# Designing a minibinder for a bdelloid MAP kinase

This site on a mitogen-activated protein kinase from Bdelloidea poses a mixed chemical problem. Aromatic and aliphatic side chains lie beside basic residues and polar loops, so a binder must cover greasy surface without stranding charges or hydrogen-bonding groups away from water.

Target sequence: MATDANTDQTQWHTVTCNGFNFTLPIRYKDPDHIGQGAFGSVIRATDTKTNKQVAIKKIRNPFPSHEHAKRTYRELKLLIHLNQQDTQIVQIYNVFTPDQHVNQFQTLYFILEYYPYDLHQFIKRNKSITEEHIKLIIYSLFRGLKFMHSAGVIHRDLKPSNIGIDDNCNVAVSFTNSTNECKI

Starting binder, 66 residues: DDDDDDDFDRRDIAKVILMMFQAFLKLAKENGGDDDAEEFIEDAADLFLKVAAASGDEELLEAFLQ

Computed backbone of the complex, before any changes:
């Protein structure tokens, strides 16, 4: 029935996390709710093709007005513009909608690099952070800023809660909640 | 797959940009578009063409031109 059409097409499944449905490509498994963003939920999932965890941001009703539509588009365009490895910027891996027609276009999903902590949380946890770790974090942030400036982007709302960090002190700047503070 | 960019699929991204372009067109026509809406429509069309050309998927390009 859908076999021939399914050779080059993504297979989908739907999971419910915290009362919200997520219709995802089947490569994303083991979803777990990690927070509420403005206007939507963020989950963590395992990408079985890369064996890495990803963050999946659900954006409901991305076009309720010109202002929201502009913000959504600018976020995507910014992430595509900055898409490069080793840049200290939270990378977008993919974007999709399960909606097939513009009249049904109510949901957009961003697939993003996952960082388990933000820098604010990381500092407060009183881990035995060495001076060398602090230097690496600051150096990495300057690398991210340099990359953004070289790409013509200015971040005007950089703060610890917009900086992701993992257990290995890998650091990345997030743009997902700050797009109207950036200029291309 | 011949492409080594498993974490960034240009074909899927181009499809979403096309959907967003169509949504901007609809929003501009139904709500009395302003210059800002028209600017975003043109910008989205340009981004779609760049991403779709890089993907090599000629069906996406033909769908847009219709």

All structures and outcomes here are computer predictions, and real binding may differ. Each candidate is compared with the incumbent, the best design so far. Replacements are always in the binder, and the residues they touch belong to the target.

## Met19 to Glu and Ala44 to His

Problem: Met19, in the binder's first helix, lies against target His101 and Phe105. Ala44, in the second, meets target Tyr73. What happens with Glu at 19 and His at 44?

Solution: The candidate is inferior by the score, and its placement is uncertain. Glu may suit the aromatic surface poorly, or His may crowd Tyr73; the two effects cannot be separated.

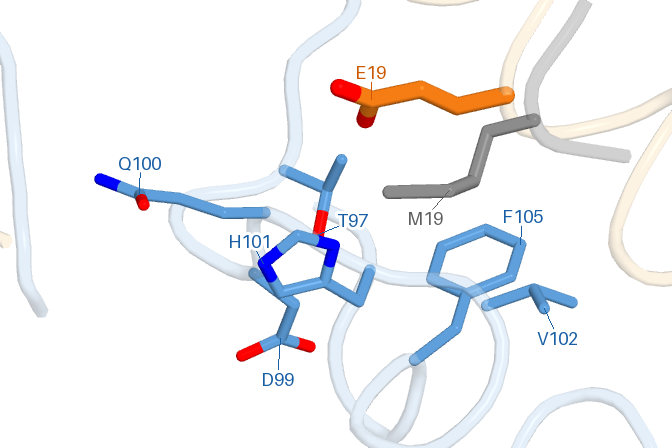
Met19 to Glu, laid onto the earlier pose near target His101 and Phe105, with the old side chain gray, the new orange and target residues blue. Throughout, dashed lines are the polar contacts of just the one model drawn; the discussion ignores those that don't recur across predictions.

## Met19 to Ala

Problem: How does Ala alone fare in place of Met19, the neighbor of target His101 and Phe105?

Solution: By the score it is inferior, with no reliable binding geometry. A methyl group probably cannot reach the rings that Met covers.

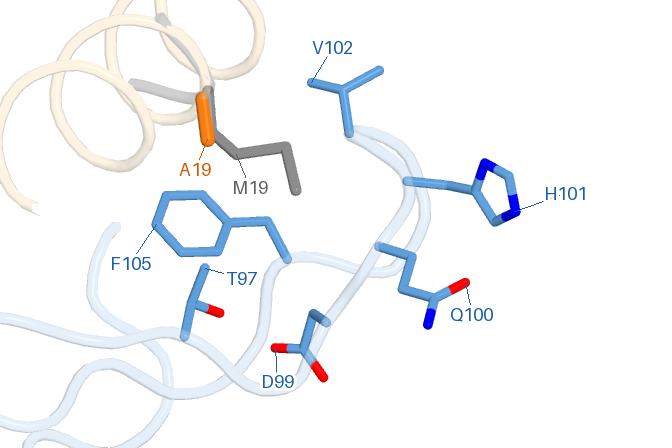
Met19 to Ala, near target His101 and Phe105.

## Phe24 to Asp

Problem: Phe24, in the first helix, rests against target Phe63, Ala69 and Tyr73. What does Asp do here?

Solution: It gives an inferior score and no dependable complex. Removing the ring likely sacrifices nonpolar contact, while burying a carboxylate would be costly.

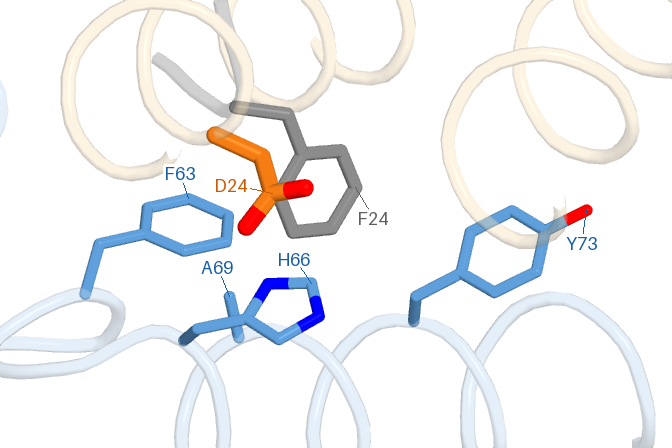
Phe24 to Asp, beside target Phe63, Ala69 and Tyr73.

## Asp3 to Asn

Problem: Asp3, in the binder's acidic N-terminal loop, has no steady partner. What follows from making it Asn?

Solution: The score is essentially level, so the starting design remains the incumbent. Asn3 finds no lasting partner either, suggesting that this charge matters little. Elsewhere, binder Asn31 gains a hydrogen bond to target His66.

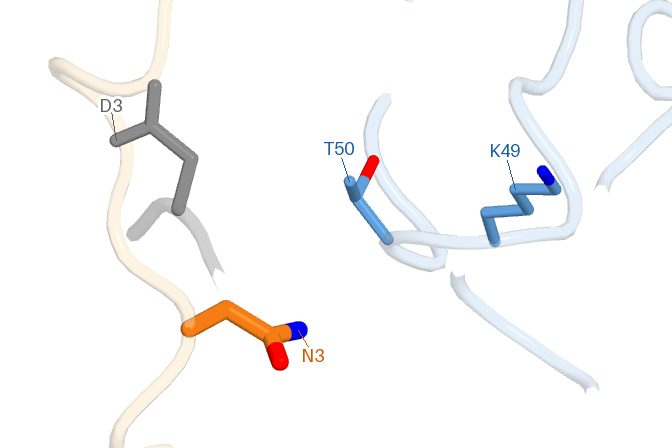
Asp3 to Asn, with the old binder laid onto the new pose and target Lys49 and Thr50 drawn.

## Asp7 to Asn and Ile13 to Lys

Problem: Loop residue Asp7 grazes target Tyr93 and Asn94, while Ile13, in the first helix, contacts Ile80 and Val95. How do Asn7 and Lys13 compare?

Solution: The pair proves inferior by the score and cannot be placed reliably. Lys may bring charge too near nonpolar side chains, though the loss of Asp7 could also contribute.

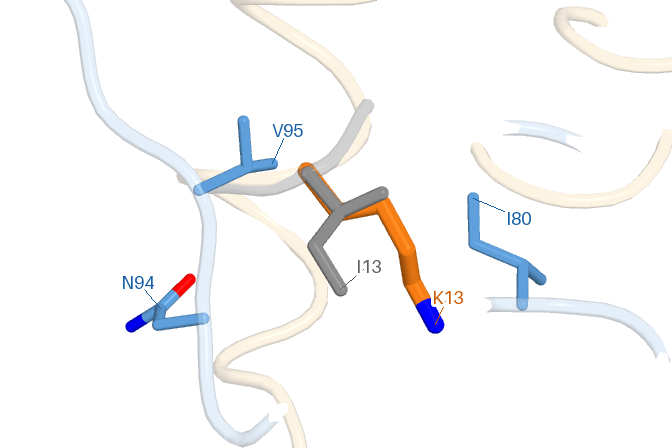
Ile13 to Lys, near target Ile80, Asn94 and Val95.

## Asp4 to Trp and Met20 to Phe

Problem: Asp4, in the loop, makes no steady contact. Met20, in the first helix, sits among target Phe63, Thr72, Tyr73, Leu76 and Phe105. What comes of Trp4 with Phe20?

Solution: This candidate is superior by the score and becomes the incumbent. Trp4 only brushes Asn83. Phe20 keeps most of Met's neighbors, trading Leu76 for Leu108, and binder Asp34 gains a salt bridge to target Lys70. A rigid ring plausibly suits this aromatic pocket, but neither replacement is tested alone.

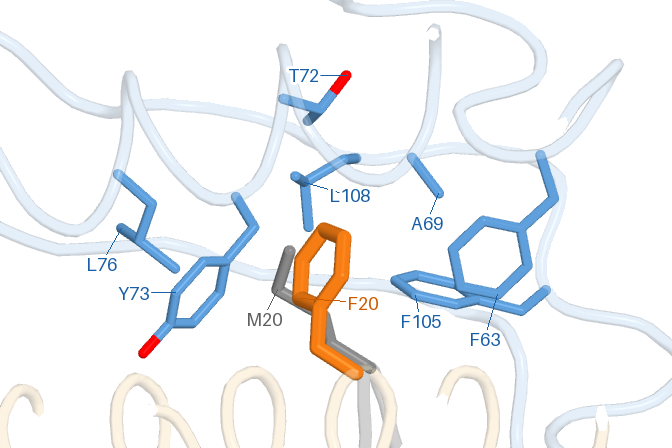
Met20 to Phe, among target Phe63, Tyr73, Leu76, Phe105 and Leu108.

## Leu27 to Phe and Ala44 to Val

Problem: Leu27, in the first helix, leans on target His66. Ala44 touches Tyr73 and hydrogen-bonds to it through its backbone. What do Phe27 and Val44 change?

Solution: The score stays about even, and neither is kept. Phe27 adds Phe63 and Ser65, while Val44 still meets Tyr73 but lacks the hydrogen bond. The binder's N-terminal loop gains polar contacts as its Val16 and Phe20 lose target Leu108, so gains and losses may cancel.

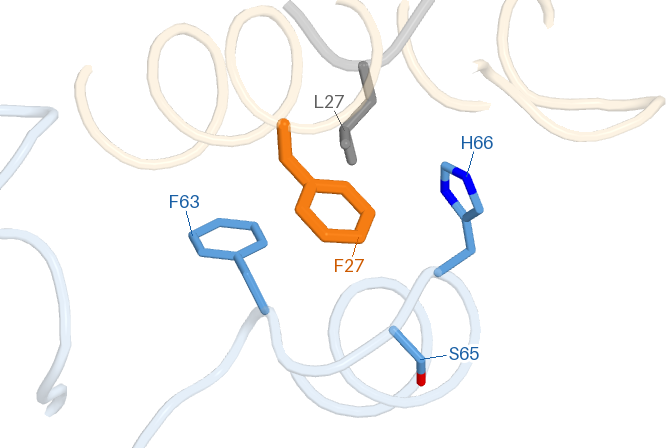
Leu27 to Phe, beside target Phe63, Ser65 and His66.

## Met19 to Tyr

Problem: Met19 still lies against target His101 and Phe105. How does Tyr compare?

Solution: It roughly ties by the score, and Met stays. Tyr19 adds contacts with Thr97 and Val102 and hydrogen-bonds to the backbone of Gln100 and His101, while binder Leu47 loses target Ile80. More contacts do not guarantee a better prediction.

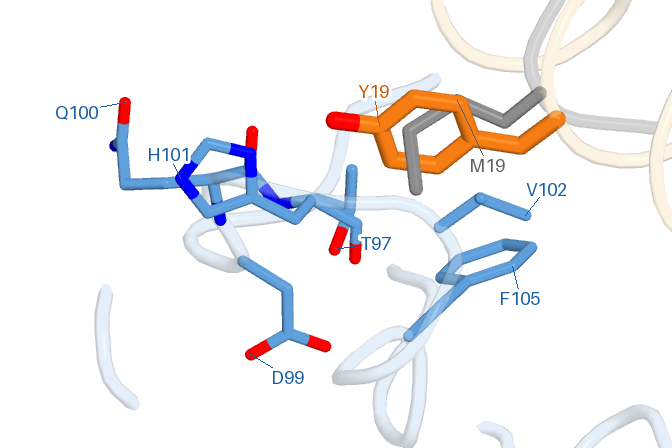
Met19 to Tyr, near target Thr97, Gln100, His101, Val102 and Phe105.

## Met19 to Arg

Problem: What if Arg takes Met19's place beside target His101 and Phe105?

Solution: The result is superior by the score, and Arg19 is carried forward. It retains contact with Phe105 and hydrogen-bonds to the backbone of Asp99 and His101. In the binder's loop, Asp5 and Asp9 gain backbone hydrogen bonds to target Asn83 and Tyr93, and Asp7 pairs with Lys52.

Arg's long stem may stand in for Met while its positive tip engages backbone carbonyls. Since Tyr also bonds to this target loop without benefit, charge or geometry probably matters.

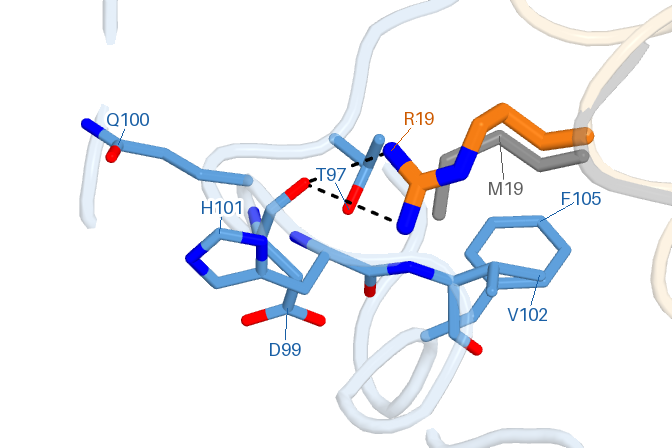
Met19 to Arg, near target Asp99, His101 and Phe105.

## Ile13 to Ala

Problem: Ile13 now contacts target Ile80, Asn94 and Val95. What is the effect of Ala?

Solution: Superior by the score, this candidate takes over as incumbent. Ala13 merely skims Val95. Binder Arg19 adds a hydrogen bond to the backbone of target Gln104, and binder Asn31 engages His66, although binder Asp9 and Lys26 each lose a hydrogen bond. A smaller residue may let the helix settle better, which would also fit the earlier Lys13 result, but the contacts do not establish this.

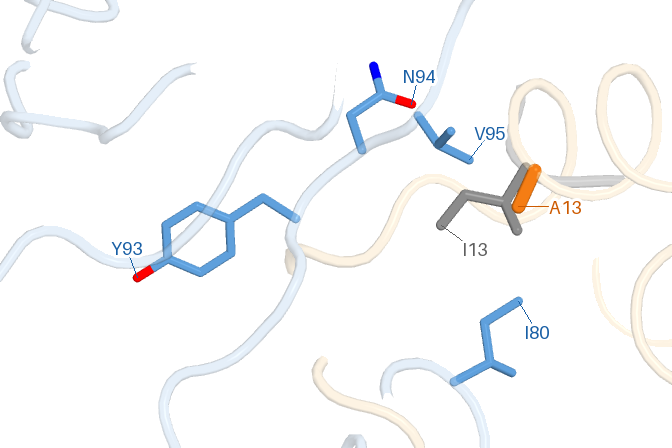
Ile13 to Ala, near target Ile80, Asn94 and Val95.

## Asp3 to Ile and Val16 to Leu

Problem: Asp3 now lightly touches target Asn83 and Gln84. Val16, in the first helix, nestles against Val95, Phe96 and Leu108. How do Ile3 and Leu16 fare?

Solution: They are far inferior by the score, leaving the binder's position unresolved. The longer Leu may overfill a snug space. Position 3 tolerated Asn earlier, but that does not clear Ile.

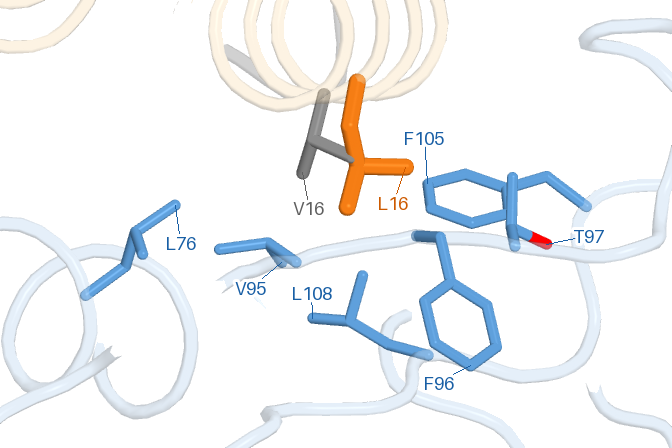
Val16 to Leu, among target Val95, Phe96 and Leu108.

## Asp6 to Met and Ala44 to Arg

Problem: Loop residue Asp6 grazes target Gln85, and Ala44 sits against Tyr73. What happens with Met6 and Arg44?

Solution: A far inferior score results, with no trustworthy arrangement. Arg may crowd Tyr73 and repel nearby Lys77. Crowding would fit the earlier candidates carrying His and the smaller Val, but position 44 never changes alone.

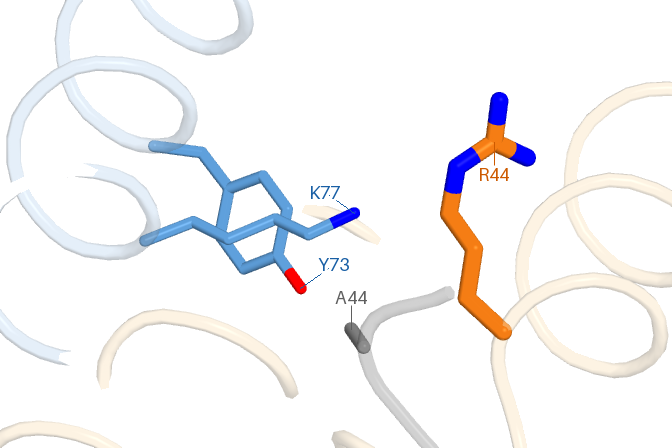
Ala44 to Arg, laid onto the earlier pose beside target Tyr73 and Lys77.

## Ala23 to Leu

Problem: Ala23, in the first helix, touches target Phe63. What does Leu do there?

Solution: The score scarcely moves, so Ala remains. Leu23 also reaches Val102, while binder Arg19 exchanges its hydrogen bonds to His101 and Gln104 for close contact with His101 and Val102. Added nonpolar contact may just offset the lost bonds.

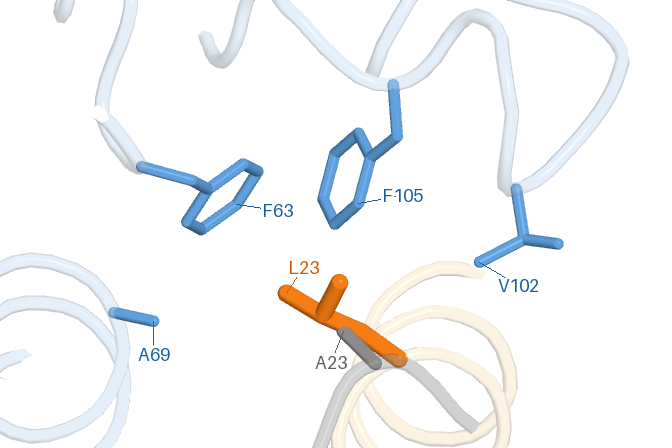
Ala23 to Leu, near target Phe63 and Val102.

## Glu59 to Ala

Problem: Glu59, in the third helix, has no steady target contact. How does Ala compare?

Solution: The two are about equal by the score, and the incumbent stands. Ala59 likewise finds no partner, as expected away from the interface.

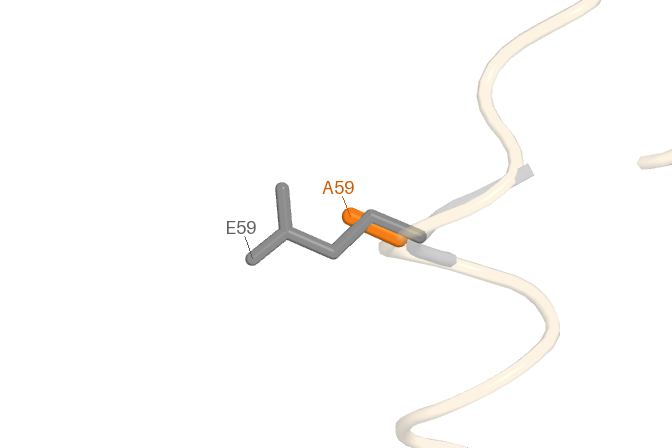
Glu59 to Ala, with no target residue close enough to draw.

## Phe40 to Ser

Problem: Phe40, in the second helix, lies against target Lys70, Tyr73 and Arg74. What follows from Ser?

Solution: By the score this is far inferior, and no convincing complex emerges. Small, polar Ser probably cannot replace a ring that covers Tyr73 and the hydrocarbon stems of both basic residues.

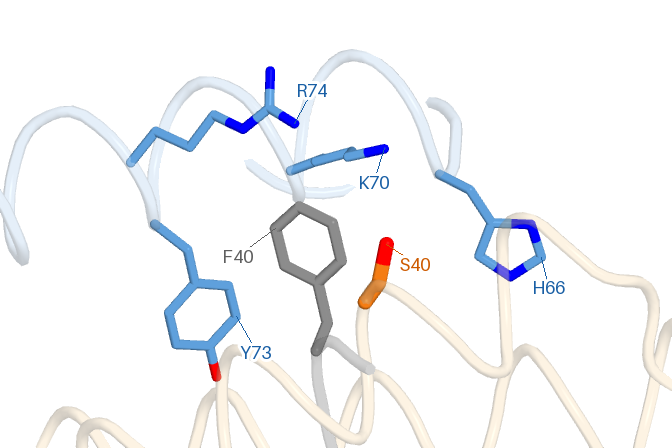
Phe40 to Ser, beside target Lys70, Tyr73 and Arg74.

## What this target wants from a binder

The best design carries Asp4 to Trp, Ile13 to Ala, Met19 to Arg and Met20 to Phe. It is far superior to the start by the score, with a confidently predicted interface.

Final sequence: DDDWDDDFDRRDAAKVILRFFQAFLKLAKENGGDDDAEEFIEDAADLFLKVAAASGDEELLEAFLQ

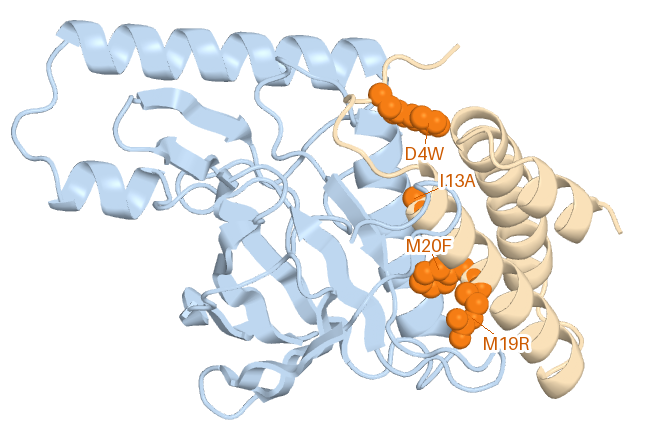
The final complex, with the target pale blue, the binder pale orange and side chains that differ from the start as orange spheres.

The predictions favor an aromatic core, with binder Phe20, Phe24 and Phe40 around target Tyr73. Phe20's benefit is seen only together with Trp4, which in the final model lies against target Ile80 and Asn83. They also favor Arg at binder position 19, reaching the target's loop backbone, and Ala at 13.

Binder Phe8, Val16 and Leu47 extend the modelled nonpolar contact. At the rim, binder Asp7 pairs with target Lys52, Asp34 and Asp36 with Lys70, and Asp43 with Lys77, though these pairings are not tested individually.

The predictions argue against shortening binder position 19 to Ala or putting small polar residues at 24 and 40. More tentatively, since these replacements come in pairs, they discourage Lys at 13, Leu at 16, Glu at 19, and bulky His or Arg at 44.